# Minibinder designs against a NUDIX domain-containing protein

The target is a NUDIX domain-containing protein from Paenactinomyces guangxiensis, or possibly one domain of it.

Target sequence: MGYTQGIRNWLGHRPHLLVGAHVLVINEKDQLLLQQGAEGSWVLPGGLLIRGETLEDTARRQVYEQTGLVIGDLHLVRVFSGEKCRVTNEDQKYIVATVYVTRDILGNVQGYGTEFKKVHYFDFTKLPKNIDLRFQDFIEAYQQLMLQGSLSKLF

Starting binder sequence: DSDDEDDEEEERREREELERLVSYMVKELGMDAEEVYAYVKENNLNLGQAMSAFVKAYKELRAQ

A model of the two together, with the target as the first chain:
Amino acid sequence: MGYTQGIRNWLGHRPHLLVGAHVLVINEKDQLLLQQGAEGSWVLPGGLLIRGETLEDTARRQVYEQTGLVIGDLHLVRVFSGEKCRVTNEDQKYIVATVYVTRDILGNVQGYGTEFKKVHYFDFTKLPKNIDLRFQDFIEAYQQLMLQGSLSKLF
Amino acid sequence: DSDDEDDEEEERREREELERLVSYMVKELGMDAEEVYAYVKENNLNLGQAMSAFVKAYKELRAQ
Repeated sequence: MGYTQGIRNWLGHRPHLLVGAHVLVINEKDQLLLQQGAEGSWVLPGGLLIRGETLEDTARRQVYEQTGLVIGDLHLVRVFSGEKCRVTNEDQKYIVATVYVTRDILGNVQGYGTEFKKVHYFDFTKLPKNIDLRFQDFIEAYQQLMLQGSLSKLF
Repeated sequence: DSDDEDDEEEERREREELERLVSYMVKELGMDAEEVYAYVKENNLNLGQAMSAFVKAYKELRAQ
């Protein structure tokens, strides 16, 4: 590869900085909703912001699209940024993640064309071992806020 | 090329999910489907924006 081809490769691999939202959905039994990914690991529902949305809009859309749940009020846990947001196995892609928590489950649209999703509620004392490492950080951040009493008045 | 195809697929998927949401709101919450679609269209709302508007409306109705 010559000099000109090297410049073309560089221009095609520029950093992608994206923004997303993820939600800890907690039911009346204090159990956390996780979604099983294609490789069998467990993840929080969520995904990327699209143009025109607030991050709350993104959170509601992604939870609905992935689980069928309609969620209401959202509470901020933390925004994650920097090197911890690098997408595994994808150089130069970073996702700034806003993490919310909610107990406000308004409904479930699963009966309208959605078949068997791989979602499950887990006790926090019995979380699966194969949670993706990034989402383990998100869950830990929530647990730290609960230990500090920062969210107890709202929950 | 592939960006265009991804955009068209995402739009189709969003329409399908919006239709499911509207059907749910009509059935479970008593909202008028035609008013919902008109509001979404007139305000150029995507699915996430529409869901947030529906959550607000739902809570206002339940608070009465």

All structures and outcomes here are model predictions, not experimental measurements.

## 1. R20M + L21I

The entry for R20M + L21I lists its predicted effect on binding as unfavorable. In the binder's first helix, Arg20 rests against target Val109 and hydrogen bonds to the backbone of target Tyr112. Methionine loses both contacts and lies against the target's Tyr64 and Thr114 instead. Ile21 keeps the contact Leu21 has with Tyr64, and binder Tyr24 gains one with target Val70. The new packing may not repay the lost hydrogen bond, though neither substitution is tested alone. The starting design remains the running best.

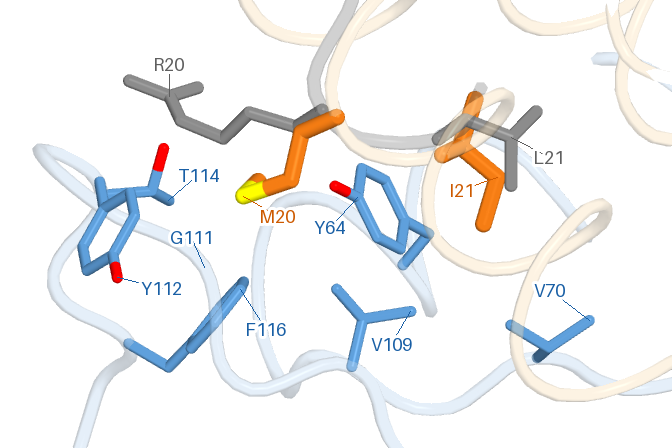
R20M + L21I near target Tyr64, Val109, Tyr112 and Thr114, with old side chains gray, new ones orange and target residues blue. Only one of the repeated predictions is pictured each time, with dashes for its possible hydrogen bonds; a bond that most other predictions lack is treated as absent in the text.

## 2. E17T + G48R

Comment on E17T + G48R: seems to hurt predicted binding badly. Binder Glu17, in the first helix, packs and hydrogen bonds with target Tyr64. Gly48, in the third helix, only grazes the target's Glu53, Asp57 and Arg61. The variant has no reliable placement on the target, so its contacts cannot be read. Threonine is shorter than glutamate and less suited to a helix, while arginine may not fit where glycine sits. Both are dropped.

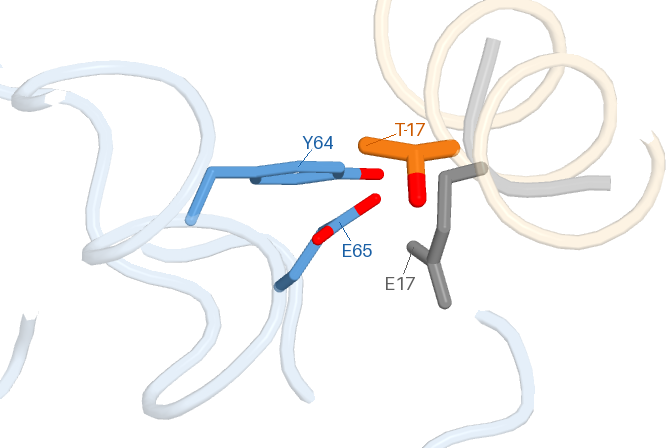
E17T laid onto the earlier design's pose, beside target Tyr64 and Glu65.

## 3. K27R + G48D

The modelled interaction of K27R + G48D loses a great deal of strength against the running best, and its pose is uncertain. Binder Lys27, in the first helix, has no lasting target contact, and arginine preserves its charge. That makes Gly48 the likelier source of trouble. Both a positive and a negative replacement now accompany a large loss, which suggests a shortage of room. Neither substitution is kept.

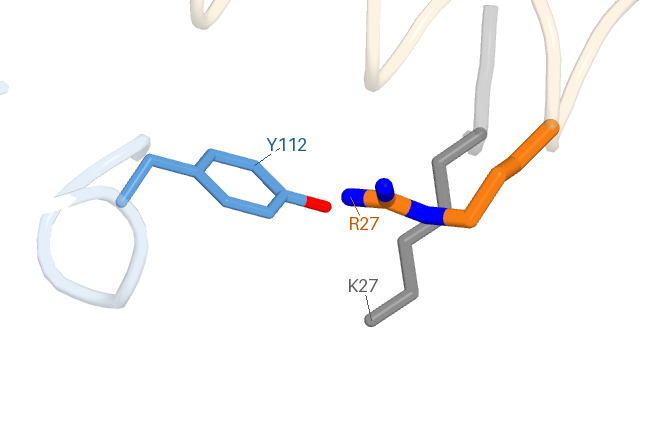
K27R laid onto the earlier design's pose, with target Tyr112.

## 4. N46D + K59Q

N46D + K59Q is listed as strongly unfavorable for predicted binding, with no dependable pose. Binder Asn46, in the loop before the third helix, brushes the target's Ile50, Arg51 and Glu53. Lys59, in that helix, forms salt bridges with the target's Asp73 and Asp104. Glutamine lacks the charge for those bridges, and Asp46 could be repelled by Glu53. Either might explain the loss, and the running best is unchanged.

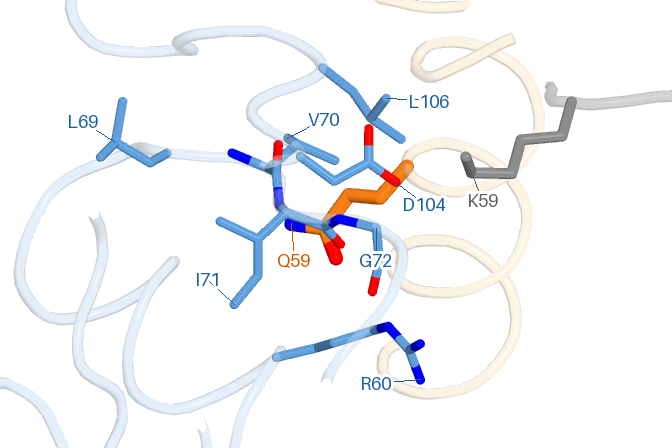
K59Q laid onto the earlier design's pose, near target Arg60, Gly72, Asp104 and Leu106.

## 5. S52A + V55L

Comment on S52A + V55L: seems very harmful to predicted binding. Both positions lie in the binder's third helix. Ser52 hydrogen bonds to Asp57 and Arg60 on a target helix, and Val55 nestles against the target's loop residues Gly72 and Leu106. Alanine removes the hydroxyl, while leucine may be too long for the space valine fills. The variant does not settle into a trustworthy pose and is set aside.

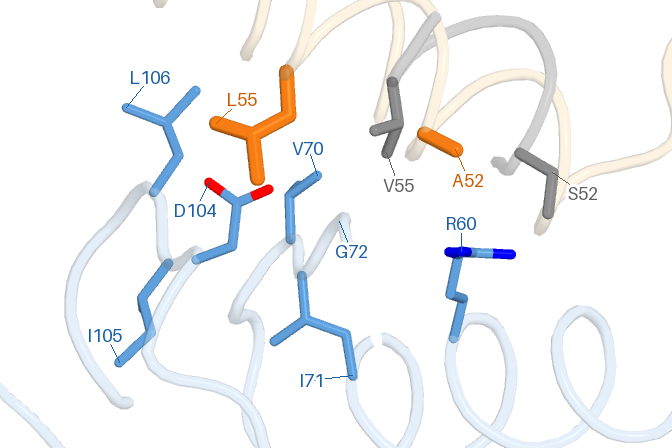
S52A + V55L near target Arg60, Val70, Gly72 and Leu106.

## 6. G48N + K59N

The G48N + K59N variant is predicted to bind far more weakly than the running best, and its position on the target is unresolved. A neutral side chain again replaces binder Lys59, giving up the charge that pairs with target Asp73 and Asp104. Asn48 also adds bulk where the binder has only backbone near the target. The pairing leaves their separate costs unknown, and neither goes forward.

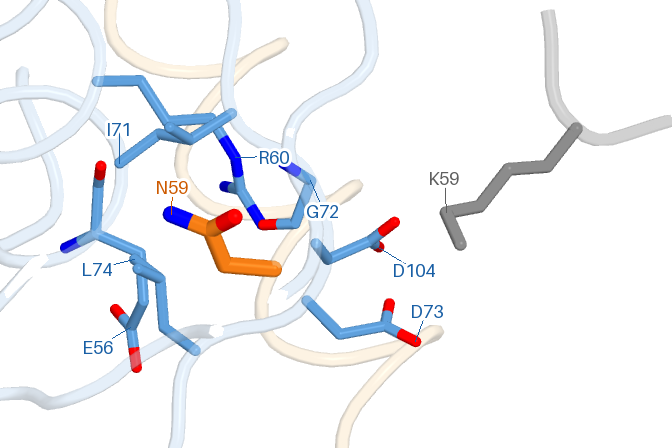
K59N laid onto the earlier design's pose, near target Arg60, Asp73 and Asp104.

## 7. E17N + V55L

The entry for E17N + V55L shows a strongly unfavorable predicted effect, with no credible docking. Like threonine, asparagine shortens binder Glu17 and removes its charge, which could disturb its fit with target Tyr64. Leu55 now appears in a large loss with a different partner. This is consistent with a tight space beside target Gly72 and Leu106, although it does not isolate the cause. Both substitutions are discarded.

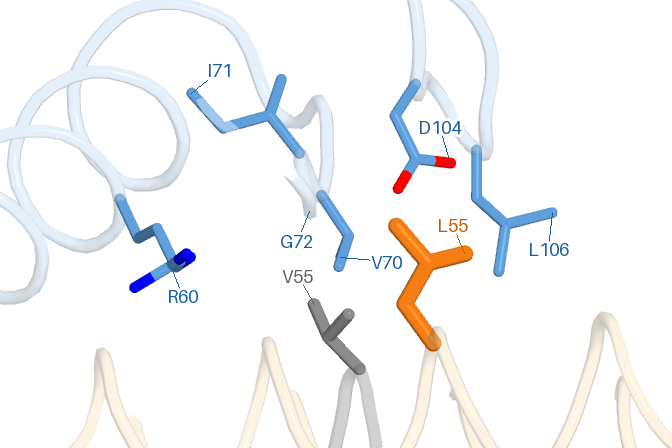
V55L among target Val70, Ile71, Gly72 and Leu106.

## 8. R20E + S52Q

Comment on R20E + S52Q: seems to damage predicted binding severely. No reliable pose emerges. Glutamate reverses the charge of binder Arg20 and, like methionine, cannot replace it as a hydrogen bond donor to the backbone of target Tyr112. Gln52 can form hydrogen bonds, but it is much longer than serine and may overshoot target Asp57 and Arg60. The starting design stays in place.

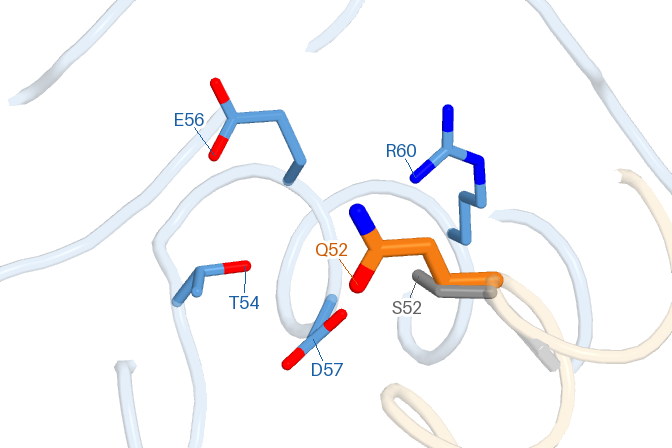
S52Q laid onto the earlier design's pose, beside target Thr54, Glu56, Asp57 and Arg60.

## 9. Y24R + G48A

The computed interaction of Y24R + G48A weakens sharply against the running best, leaving the binding mode unclear. Binder Tyr24, in the first helix, lies along the target's Gly107, Asn108 and Val109. Arginine exchanges that flat ring for a flexible, charged chain. Alanine adds only a methyl group at binder position 48. Even that may be too much, but the loss of tyrosine could equally account for the result. Neither is retained.

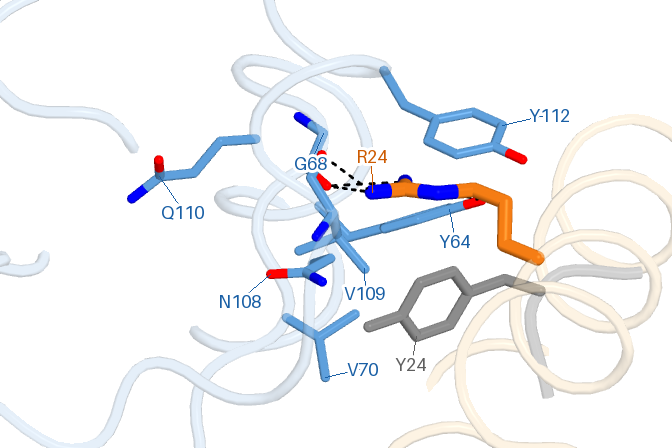
Y24R near target Val70, Asn108, Val109 and Tyr112.

## 10. G48R + S52E

G48R + S52E is entered as strongly unfavorable for predicted binding, and the variant cannot be placed with confidence. Binder Gly48 and Ser52 are a helical turn apart, and both face target Asp57. Long side chains here probably crowd the interface, and Glu52 also brings like charge toward Asp57. Together with the alanine and glutamine variants, this suggests that position 52 needs to be both small and polar. The pair is dropped.

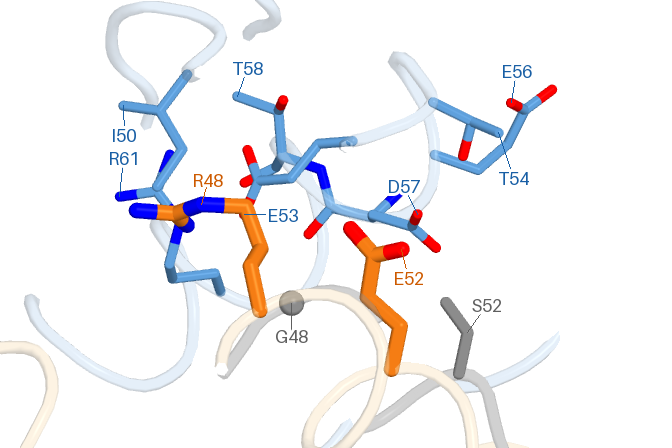
G48R + S52E laid onto the earlier design's pose, near target Glu53, Glu56, Asp57 and Arg61.

## 11. K27D + L29K

Comment on K27D + L29K: seems to help predicted binding greatly. In the starting design, neither of these first-helix binder residues keeps a contact with the target. Asp27 still has none, but Lys29 donates a hydrogen bond to the backbone of target Leu106, which leucine's side chain cannot do. Binder Gln49 also gains packing against target Gly52. The added bond may help anchor the binder, though the charge reversal at position 27 could contribute too. This design becomes the running best.

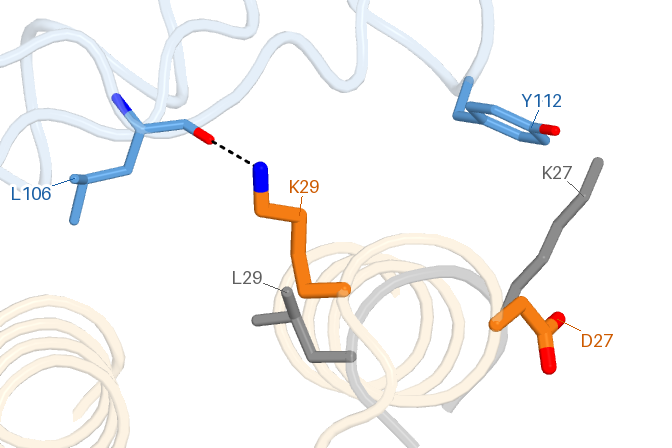
K27D + L29K with target Leu106 and Tyr112.

## 12. D27Q + M51Q

The predicted interaction of D27Q + M51Q falls far below that of the running best, with no well-defined pose. Binder Asp27 has no persistent target contact to lose. Met51, in the third helix, sits against the target's Arg60, Tyr64 and Val70. Glutamine is similar in length but puts a polar amide into that largely nonpolar packing, making it the more plausible cause. Asp27 and Met51 both stay.

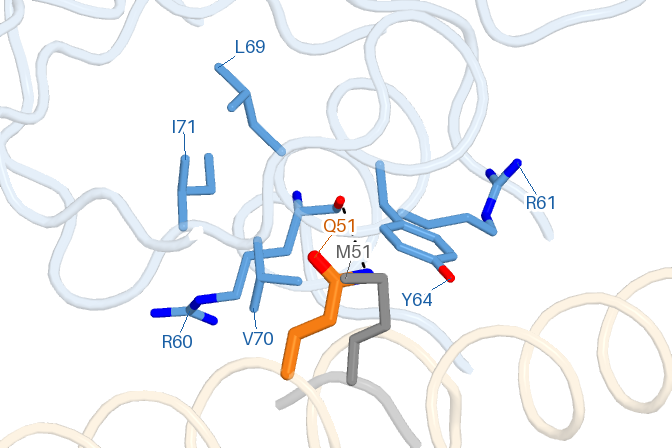
M51Q among target Arg60, Arg61, Tyr64 and Val70.

## 13. E14R + D32T

The entry for E14R + D32T gives its predicted effect on binding as favorable. Neither binder position, 14 in the first helix or 32 in the following loop, holds a target contact before or after. The pose shifts, however. Binder Arg15 gains a salt bridge with target Asp57, and binder Tyr37 meets target Tyr64 and hydrogen bonds to target Glu65. Binder Glu17 loses its hold on Tyr64, so that contact appears replaceable.

Both substitutions make the binder less negative, which may favor the new pose, but the contacts do not show how the shift arises. Both are carried into the new running best.

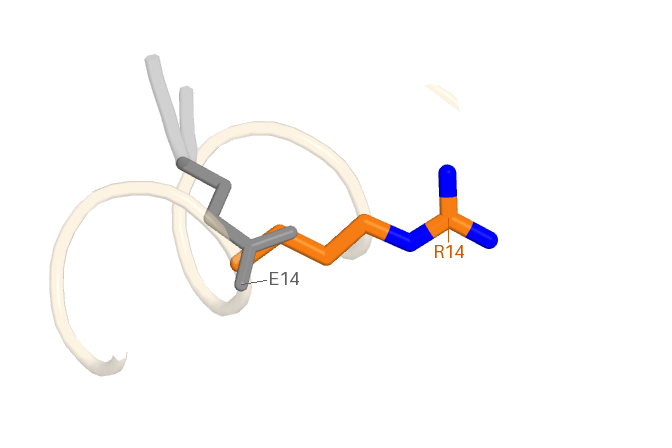
E14R with the old binder laid onto the new pose, and no target residue close enough to be drawn.

## 14. M51H + K59E

Comment on M51H + K59E: seems to weaken predicted binding drastically. The variant finds no convincing pose. Binder Met51 now lies against target Arg60 and Tyr64, where histidine, like glutamine, is probably too polar. Binder Lys59 leans on target Leu106 as well as pairing with target Asp73 and Asp104. Glutamate would turn that attraction into repulsion. Neither substitution is adopted.

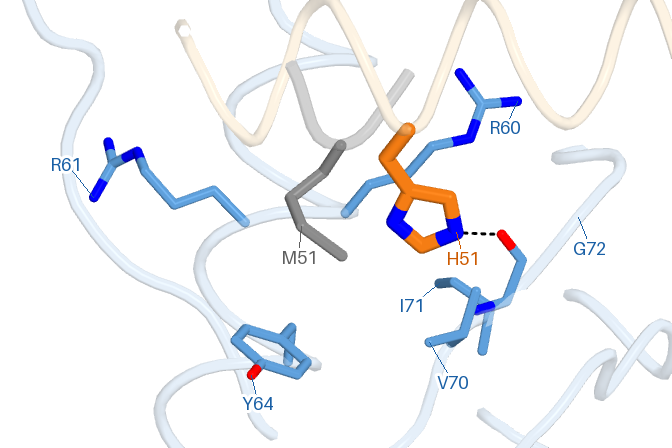
M51H among target Arg60, Arg61, Tyr64 and Val70.

## 15. R15Q + E34D

The modelled interaction of R15Q + E34D loses strength against the running best. Glutamine gives up the salt bridge from binder Arg15 to target Asp57 and makes no lasting contact in its place. In the binder's second helix, Glu34 only skims target Tyr64, whereas Asp34 hydrogen bonds with it and touches target Val109. Binder Met51 also loses contact with target Arg60. The losses appear to outweigh the gains, and the running best stands.

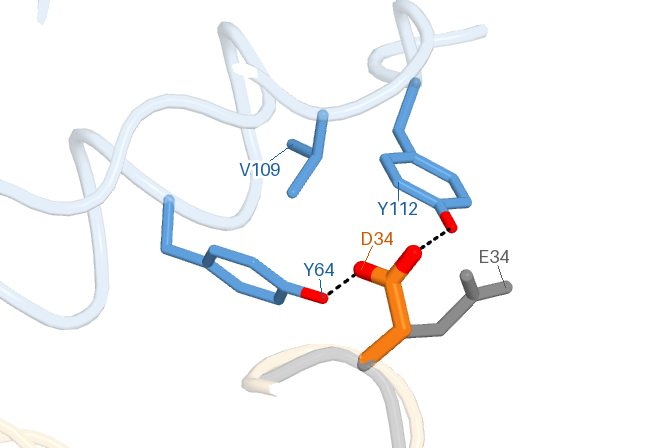
E34D near target Tyr64, Val109 and Tyr112.

## 16. R15K + F54H

R15K + F54H is listed as unfavorable for predicted binding. Lysine keeps the charge of binder Arg15 but loses the bridge to target Asp57 and merely brushes target Thr54. Arginine's reach and broad guanidinium group may therefore matter. In the binder's third helix, Phe54 packs against target Val70, which the smaller, more polar histidine hardly reaches. Binder Gln49 gains packing with target Gly52, apparently too little to compensate. Neither substitution is kept.

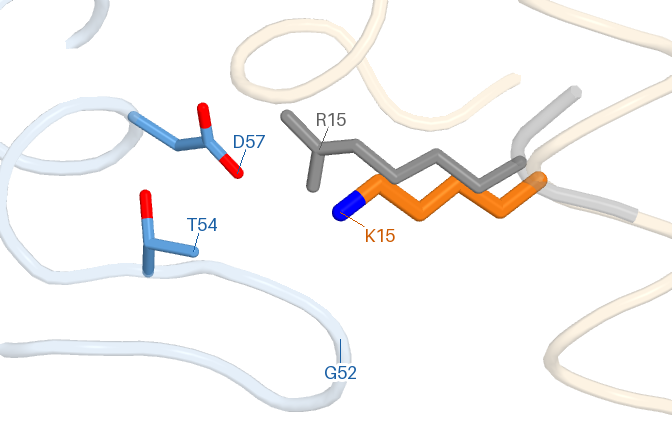
R15K near target Gly52, Thr54 and Asp57.

## The final design

The best design overall is design 13, which carries E14R + K27D + L29K + D32T. It is predicted to bind far better than the starting design, with a confidently modelled interface.

Final sequence: DSDDEDDEEEERRRREELERLVSYMVDEKGMTAEEVYAYVKENNLNLGQAMSAFVKAYKELRAQ

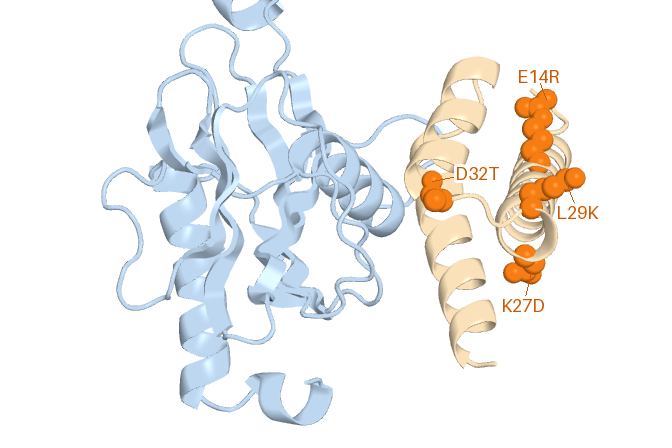
The whole final complex, with the target pale blue, the binder pale orange and side chains that differ from the start as orange spheres.

## What the target wants

The predictions favor an interface carried by the binder's third helix and the loop before it. Because substitutions come in pairs, preferences at single positions are inferences.

At one end, binder Asn46 and Gln49 hydrogen bond to the backbone of target Arg51 and Gly52, and the backbone of binder Gly48 bonds to target Glu53. Glycine is favored at 48, and a small hydroxyl side chain at 52 for target Asp57 and Arg60.

Nonpolar packing runs along the same helix. Binder Leu47 meets target Arg61, Met51 meets Arg60 and Tyr64, and Phe54 meets Val70. The binder's compact Val55 fits against target Gly72 and Leu106, with binder Tyr58 also covering Leu106.

The target's acidic residues favor positive partners: binder Lys59 for Asp73 and Asp104, and binder Arg15 for Asp57. From the second helix, Tyr37 offers a ring and a hydroxyl to target Tyr64 and Glu65.

The predictions argue against any side chain at binder position 48, polar replacements at 51 or 54, replacing Ser52 or Arg15, enlarging Val55, and neutralizing or reversing Lys59. Both predicted gains come from positions with no stable target contact beforehand, which favors exploring around the interface while leaving its core intact.